User: What surface does this three-helix minibinder cover on the lipocalin-like domain-containing protein from Saezia sanguinis?

Target: MEKSGRVCQVGCQVKKVWIWIALLMAAIPALAQDAGSRNTASLVEGHWAMAGELIGMPQGESYQLTDIAAMRFSGRMRGEFLYGNQVRFEPDLTFRSYYAAPCGNDCFPSTQGRYEMVDARHIRLHLLRMEQHGMCGNYSKTVDVALGTYRVEETGDGLRLLRVPE

Starting binder: MTAEELFAAFKGNDALFEAYMEMTGPRFAWIDRRFDESGDPDAMSEAERAAYEHYKRYKRAYERRRRQQ

Computed backbone of the complex, before any changes:
């Protein structure tokens, strides 16, 4: 099998320099747009380990979210796979909190819903579904419950969500 | 946890609390079976024991509230 890789690209020359200049001048409006449209970078978006209960089981006064990087040597990681309670806050403003285990002989609860950023430091959570499968039987129910507004506080290893009065 | 605190945790939403109980009951029955099958009364992990005691408190408060209604 030839590692026939595409060998080399030769051809970037002086006319590319002029394209660069034009792109830089055109980029000024794009930089302004980027400055005004970074809402996909909410503090909560991503994949987090949870120390306590899943979101909505029960409706918690607080949730401790730990950066996956901080879990690397905790015994809860095998390669890239995180065990235990965890949550994903997706860019489409949905969340899923769930339990994962090394093997399938276990009980696997999960909850799903939506979130919205009220502002940079406040998130509103809405629970939509509760599910469970495995050795504890199968369960799935739509619940449609507002869980309230939570203040997002940065911690050394992640975030803390604290419920606040509405 | 008092019964009042328990129901405040669900904001008085009986449907949410009922779903929680329907879900957690079988989960803790599984934990009990695993504990019984191990033959070791201390086989339950600290986290499992804490969750089981929490569930028992919720179940007791829930049953008391339903009996009063």
């Amino acid at each position: 099998m030839e590692k026939s890789g595409r060998v080399c690209q030769v051809g970037c020359q002086v006319k590319k320099v002029w394209i660069w200049i034009a792109l830089l001048m055109a980029a000024i409006p794009a930089l302004a747009q980027d400055a005004g449209s970074r809402n996909t970078a909410s503090l909560v978006e991503g994949h987090w380990a949870m120390a306590g209960e899943l979101i909505g089981m029960p409706q918690g006064e607080s949730y401790q979210l730990t950066d996956i990087a901080a879990m690397r040597f905790s015994g809860r990681m095998r390669g890239e796979f995180l065990y235990g309670n965890q949550v994903r806050f997706e860019p489409d403003l949905t969340f899923r909190s769930y339990y994962a285990a090394p093997c399938g002989n276990d009980c696997f609860p999960s909850t799903q819903g939506r979130y919205e950023m009220v502002d940079a430091r406040h998130i509103r959570l809405h629970l939509l579904r509760m599910e469970q499968h495995g050795m504890c039987g199968n369960y799935s129910k739509t619940v449609d419950v507002a869980l309230g507004t939570y203040r997002v506080e940065e911690t050394g290893d992640g975030l803390r969500l604290l419920r606040v009065p509405e | 946890m008092t019964a009042e605190e328990l129901f405040a945790a669900f904001k008085g939403n009986d449907a949410l609390f009922e779903a929680y109980m329907e879900m957690t009951g079988p989960r803790f029955a599984w934990i009990d079976r695993r504990f019984d099958e191990s033959g070791d009364p201390d086989a339950m992990s600290e986290a499992e024991r804490a969750a089981y005691e929490h569930y028992k408190r919720y179940k007791r408060a829930y049953e008391r509230r339903r009996r009063q209604q």

Model: It lies across strands and neighbouring loops, where the target presents M57, P58, P109, M130, Y139 and V145, a largely nonpolar surface with charged edges. Every structure and binding outcome here comes from prediction rather than measurement.

User: What happens with binder mutations A to V at position 9 and Y to L at position 20?

Model: A9, in helix 1, grazes target Q59; Y20, in helix 2, rests on target M57. The pair is predicted to impair binding. No reliable pose emerges, so neither mutation can be singled out.

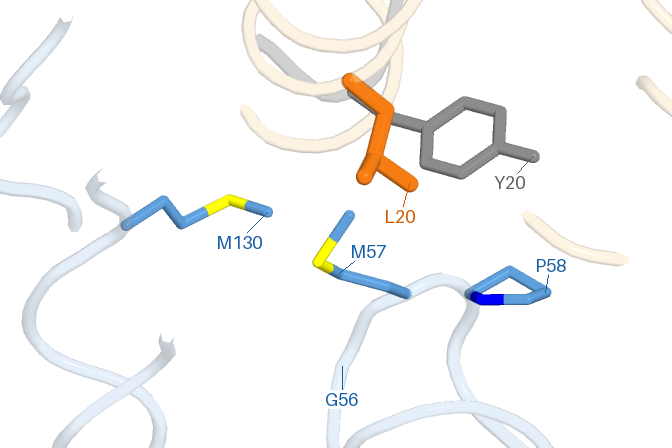
Y to L at position 20 near target M57 and P58, with the old side chain gray, the new orange and the target blue. Throughout, dashed lines are the polar contacts of just the one model drawn; only those that persist from model to model count as bonds in the text.

User: And K to F at position 11, E to D at 22, W to R at 30 and D to M at 32?

Model: Loop residue K11 brushes target Q59. In helix 2, E22 bonds with target Y139 and K141, W30 covers target D106, C107, M135 and C136, and D32 lacks steady contacts. Predicted affinity decreases. The mutant's placement is uncertain, but losing W30's ring or E22's reach may matter.

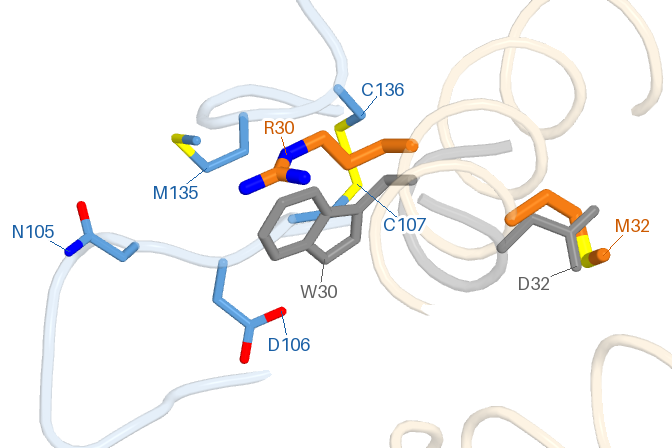
W to R at position 30 and D to M at 32, with target D106, C107 and M135.

User: What about A to S at position 9, M to L at 23, P to N at 26 and R to H at 33?

Model: M23 nestles among target residues including P109, M130, Q132 and Y139; A9, P26 and R33 skim target Q59, C136 and M135, respectively. This mutant is predicted to destabilize the complex and has no dependable pose. Branched leucine might fit less well than flexible methionine.

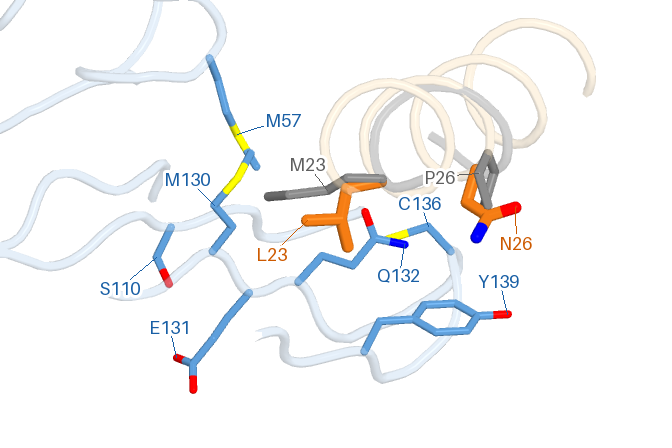
M to L at position 23 and P to N at 26, with target M130, Q132 and C136.

User: A to K at position 19 with Y to F at 20?

Model: A19 lightly touches target M130, Y139, K141 and V143, while Y20 meets target M57. Predicted affinity is lower. With no trustworthy pose, repulsion from target K141 and the missing hydroxyl are only possibilities.

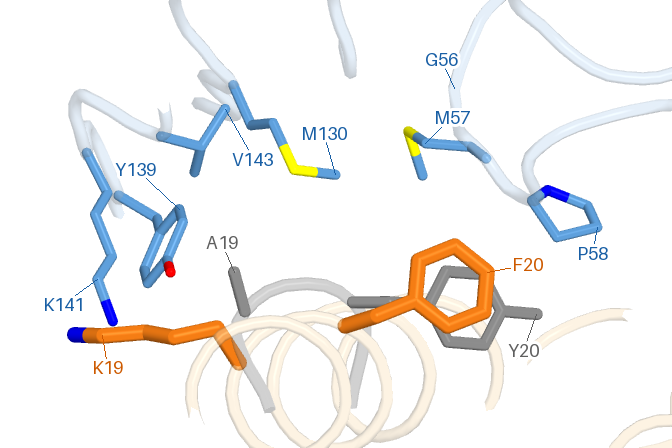
A to K at position 19 and Y to F at 20, overlaid on the parent's pose near target M57 and K141.

User: W to Y at position 30 alone?

Model: W30 lies against target D106, C107, M135 and C136. Predicted affinity is essentially unchanged, and the starting design remains the parent. Tyrosine covers the same residues, suggesting another aromatic ring can serve here.

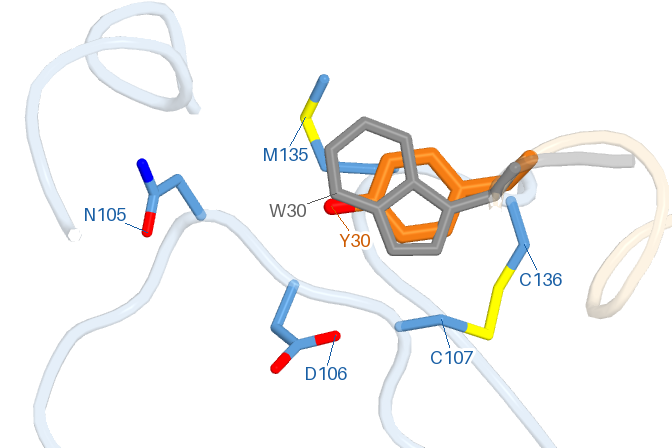
W to Y at position 30, beside target D106, C107, M135 and C136.

User: K to F at position 11 with H to Q at 54?

Model: K11 grazes target Q59, and H54, in helix 3, grazes target E53 and P58. The pair is predicted to improve binding and becomes the parent. F11 settles against target G56, G60, L147 and R163, while Q54 stays peripheral. Burying the new ring probably helps, though its effect is not isolated.

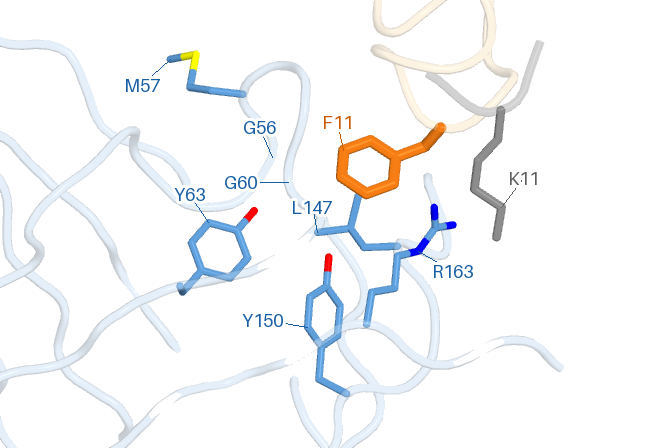
K to F at position 11, among target G56, G60, L147 and R163.

User: T to S at position 24?

Model: T24, in helix 2, has no lasting target contact. Predicted affinity increases greatly, and serine is carried forward. It makes no steady contact either, but binder R27 and R34 gain salt bridges to target E53 and D106, respectively, and W30 hydrogen-bonds to that same aspartate. Removing a methyl group may let the helix seat better.

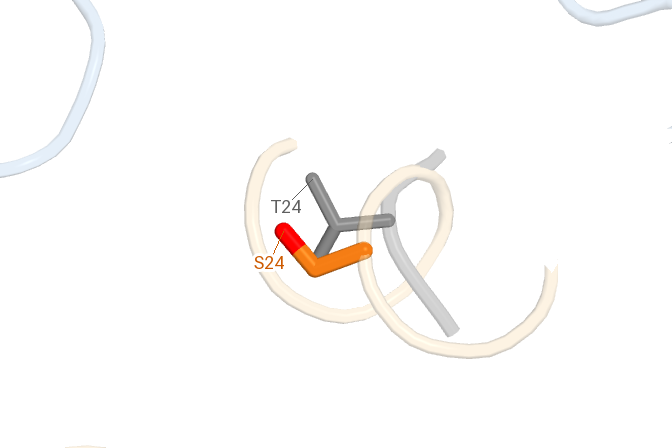
T to S at position 24, with no target residue close enough to draw.

User: A to R at position 9?

Model: A9 only skims target Q59. Predicted affinity stays about level, so the parent stands. Arginine gains a salt bridge to target E61 and a backbone hydrogen bond with target R163. Like charge near R163, and binder F10 leaving target P58, may cancel those gains.

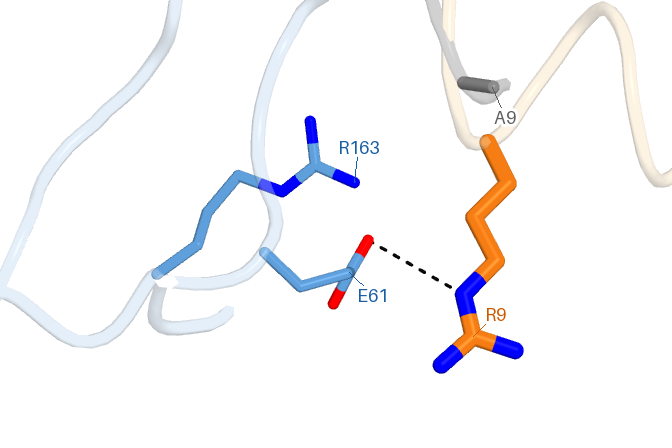
A to R at position 9 near target E61 and R163, with the parent overlaid on the new pose.

User: A to E at position 15 and A to Y at 61?

Model: A15, in helix 2, brushes target K141; A61, in helix 3, has no stable target contact. The mutant is predicted to stabilize the complex and becomes the parent. E15 only grazes target K141, T142 and V143, and Y61 remains unengaged. Elsewhere, binder M23 gains packing against target P109 and binder Y58 hydrogen-bonds to target Q59, so the benefit may be indirect.

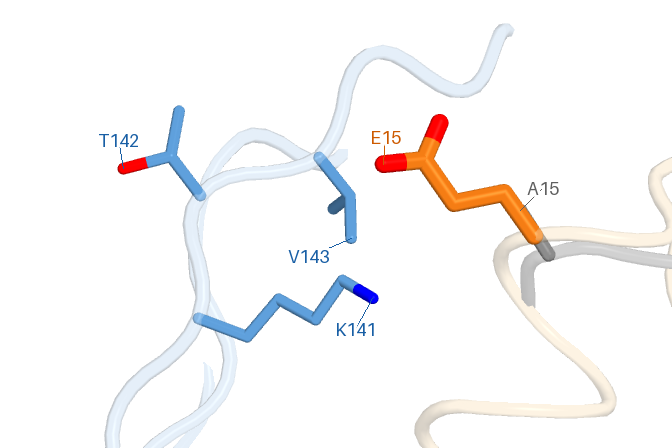
A to E at position 15, near target K141, T142 and V143.

User: W to Y at position 30 with Y to K at 58?

Model: W30 now hydrogen-bonds to target D106, and Y58 engages target P58 and Q59. Predicted affinity is far lower, with no convincing pose. Tyrosine's earlier tolerance points toward Y58's loss, although that earlier parent lacks W30's hydrogen bond.

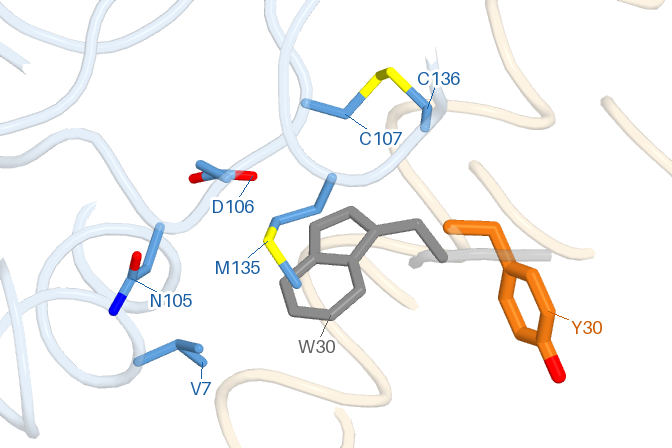
W to Y at position 30, overlaid on the parent's pose near target D106 and M135.

User: A to W at position 19 and P to M at 26?

Model: A19 just reaches target M130, Y139 and K141; P26 rests on target C136. The pair is predicted to impair binding severely. No arrangement is reliable, but these larger side chains could crowd helix 2 off the surface.

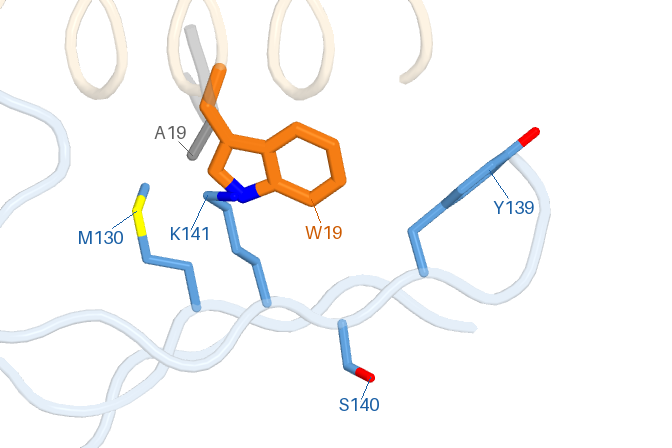
A to W at position 19, beside target M130, Y139 and K141.

User: E to D at position 22 and R to D at 27?

Model: E22 hydrogen-bonds to target Y139, while R27 pairs with target E53 and lies along C107, P109 and Q132. Predicted affinity decreases sharply. The pose is unresolved, but aspartate at 27 plausibly turns attraction into repulsion.

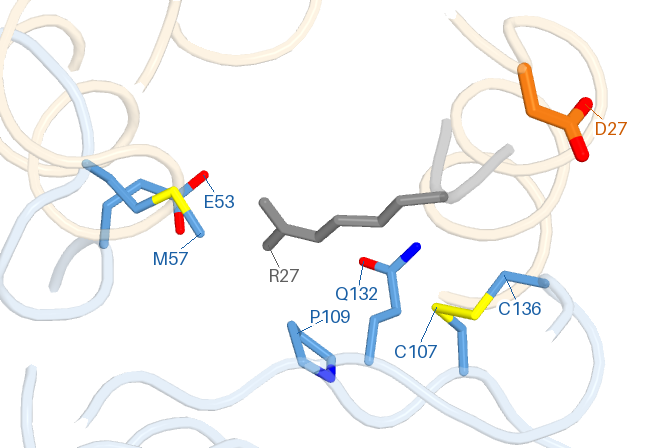
R to D at position 27, overlaid on the parent's pose near target E53, C107 and P109.

User: L to F at position 16, Y to Q at 20, E to R at 22 and E to Q at 48?

Model: L16 contacts target M130 and V145, Y20 covers target M57 and P58, E22 bonds to target Y139, and E48 brushes target Y99. The mutant is predicted to destabilize the complex greatly. F16 adds target L127, but Q20 leaves target M57 while reaching G56's backbone, and R22 loses the hydrogen bond. Binder F11 also loses target L147 and R163, suggesting widespread disruption.

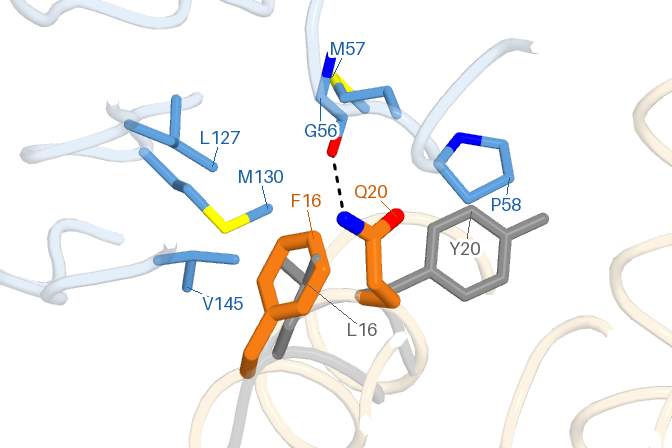
L to F at position 16 and Y to Q at 20, with target M57, L127 and M130.

User: P to T at position 26?

Model: P26 sits against target C136. Predicted affinity decreases. Threonine hydrogen-bonds to target Q132, but binder F11 loses target L147 and R163, and binder R27 loses target P109. The new bond apparently cannot repay the lost packing.

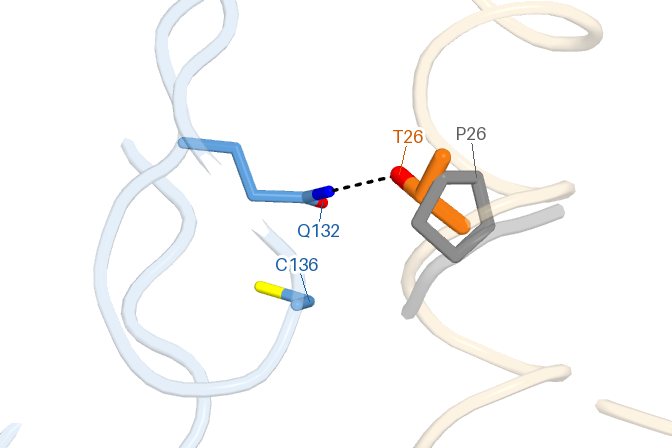
P to T at position 26, beside target Q132 and C136.

User: L to E at position 16 and W to E at 30?

Model: L16 covers target M130 and V145; W30 covers target D106, C107 and M135. Predicted affinity is much lower. The binder shifts, with E16 reaching target Q59's backbone and E30 retaining only target M135. Carboxylates probably suit neither the greasy patch nor the neighbourhood of acidic D106.

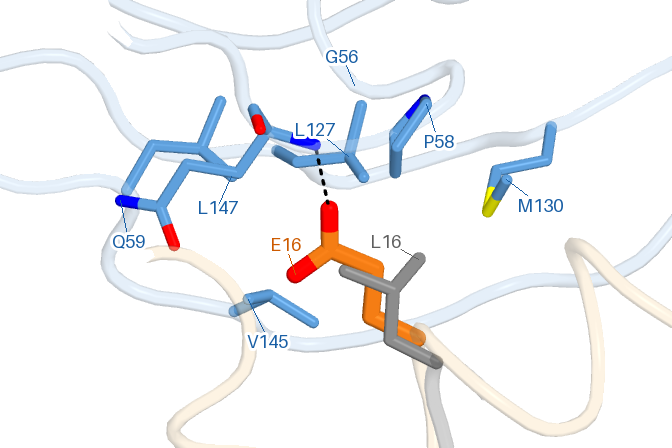
L to E at position 16, near target Q59, M130 and V145.

User: N to S at position 13, A to V at 19, A to E at 50 and E to D at 63?

Model: Loop residue N13 contacts target V145, A19 skims target M130, Y139 and K141, and helix 3's A50 and E63 lack steady target contacts. The mutant is predicted to improve binding and is kept. S13 retains its contact, V19 now presses against alanine's neighbours, and binder L16 gains target L127. Valine may fill spare room without lysine's charge or tryptophan's bulk, though no mutant isolates it.

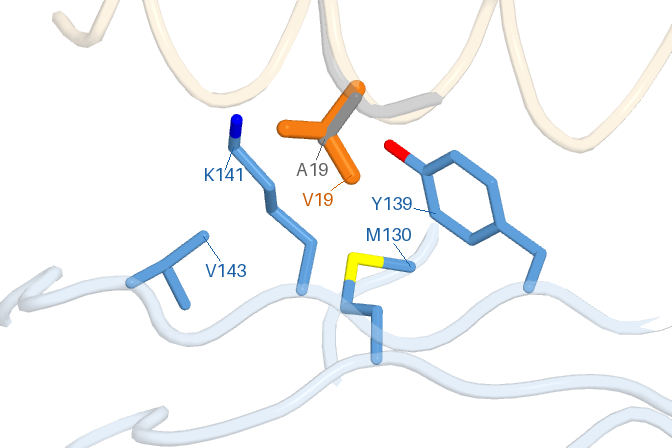
A to V at position 19, beside target M130, Y139 and K141.

User: Which design comes out best, and what does this target want?

Model: That mutant, whose predicted affinity is far higher than the starting design's: MTAEELFAAFFGSDELFEVYMEMSGPRFAWIDRRFDESGDPDAMSEAEREAYEQYKRYKRYYDRRRRQQ

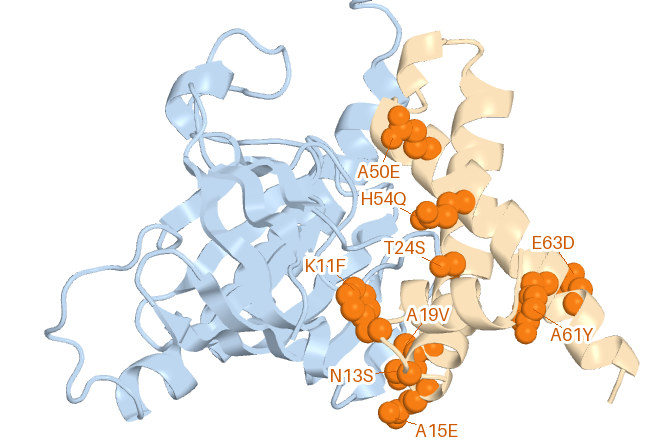
The final complex, with the target pale blue, the binder pale orange and changed side chains as orange spheres.

It carries F11, S13, E15, V19, S24, E50, Q54, Y61 and D63.

The predictions favor a hydrophobic face on binder helix 2, with L16, modestly sized V19 and flexible M23 around target M130, and P26 against target C136. Aromatic binder residues flank it: F11 by target L147, F10, Y20 and Y58 on target P58, and W30 over target C107 and M135. They also favor serine over threonine at 24 and complementary polar partners, with binder E22, R27 and R34 meeting target Y139, E53 and D106, respectively.

Mostly on the evidence of combined mutations, they disfavor charge at binder positions 16, 19, 30 and 58, great bulk at 19, an acid at 27, and replacing Y20, E22 or M23. New polar bonds appear to offer little when existing packing is the price.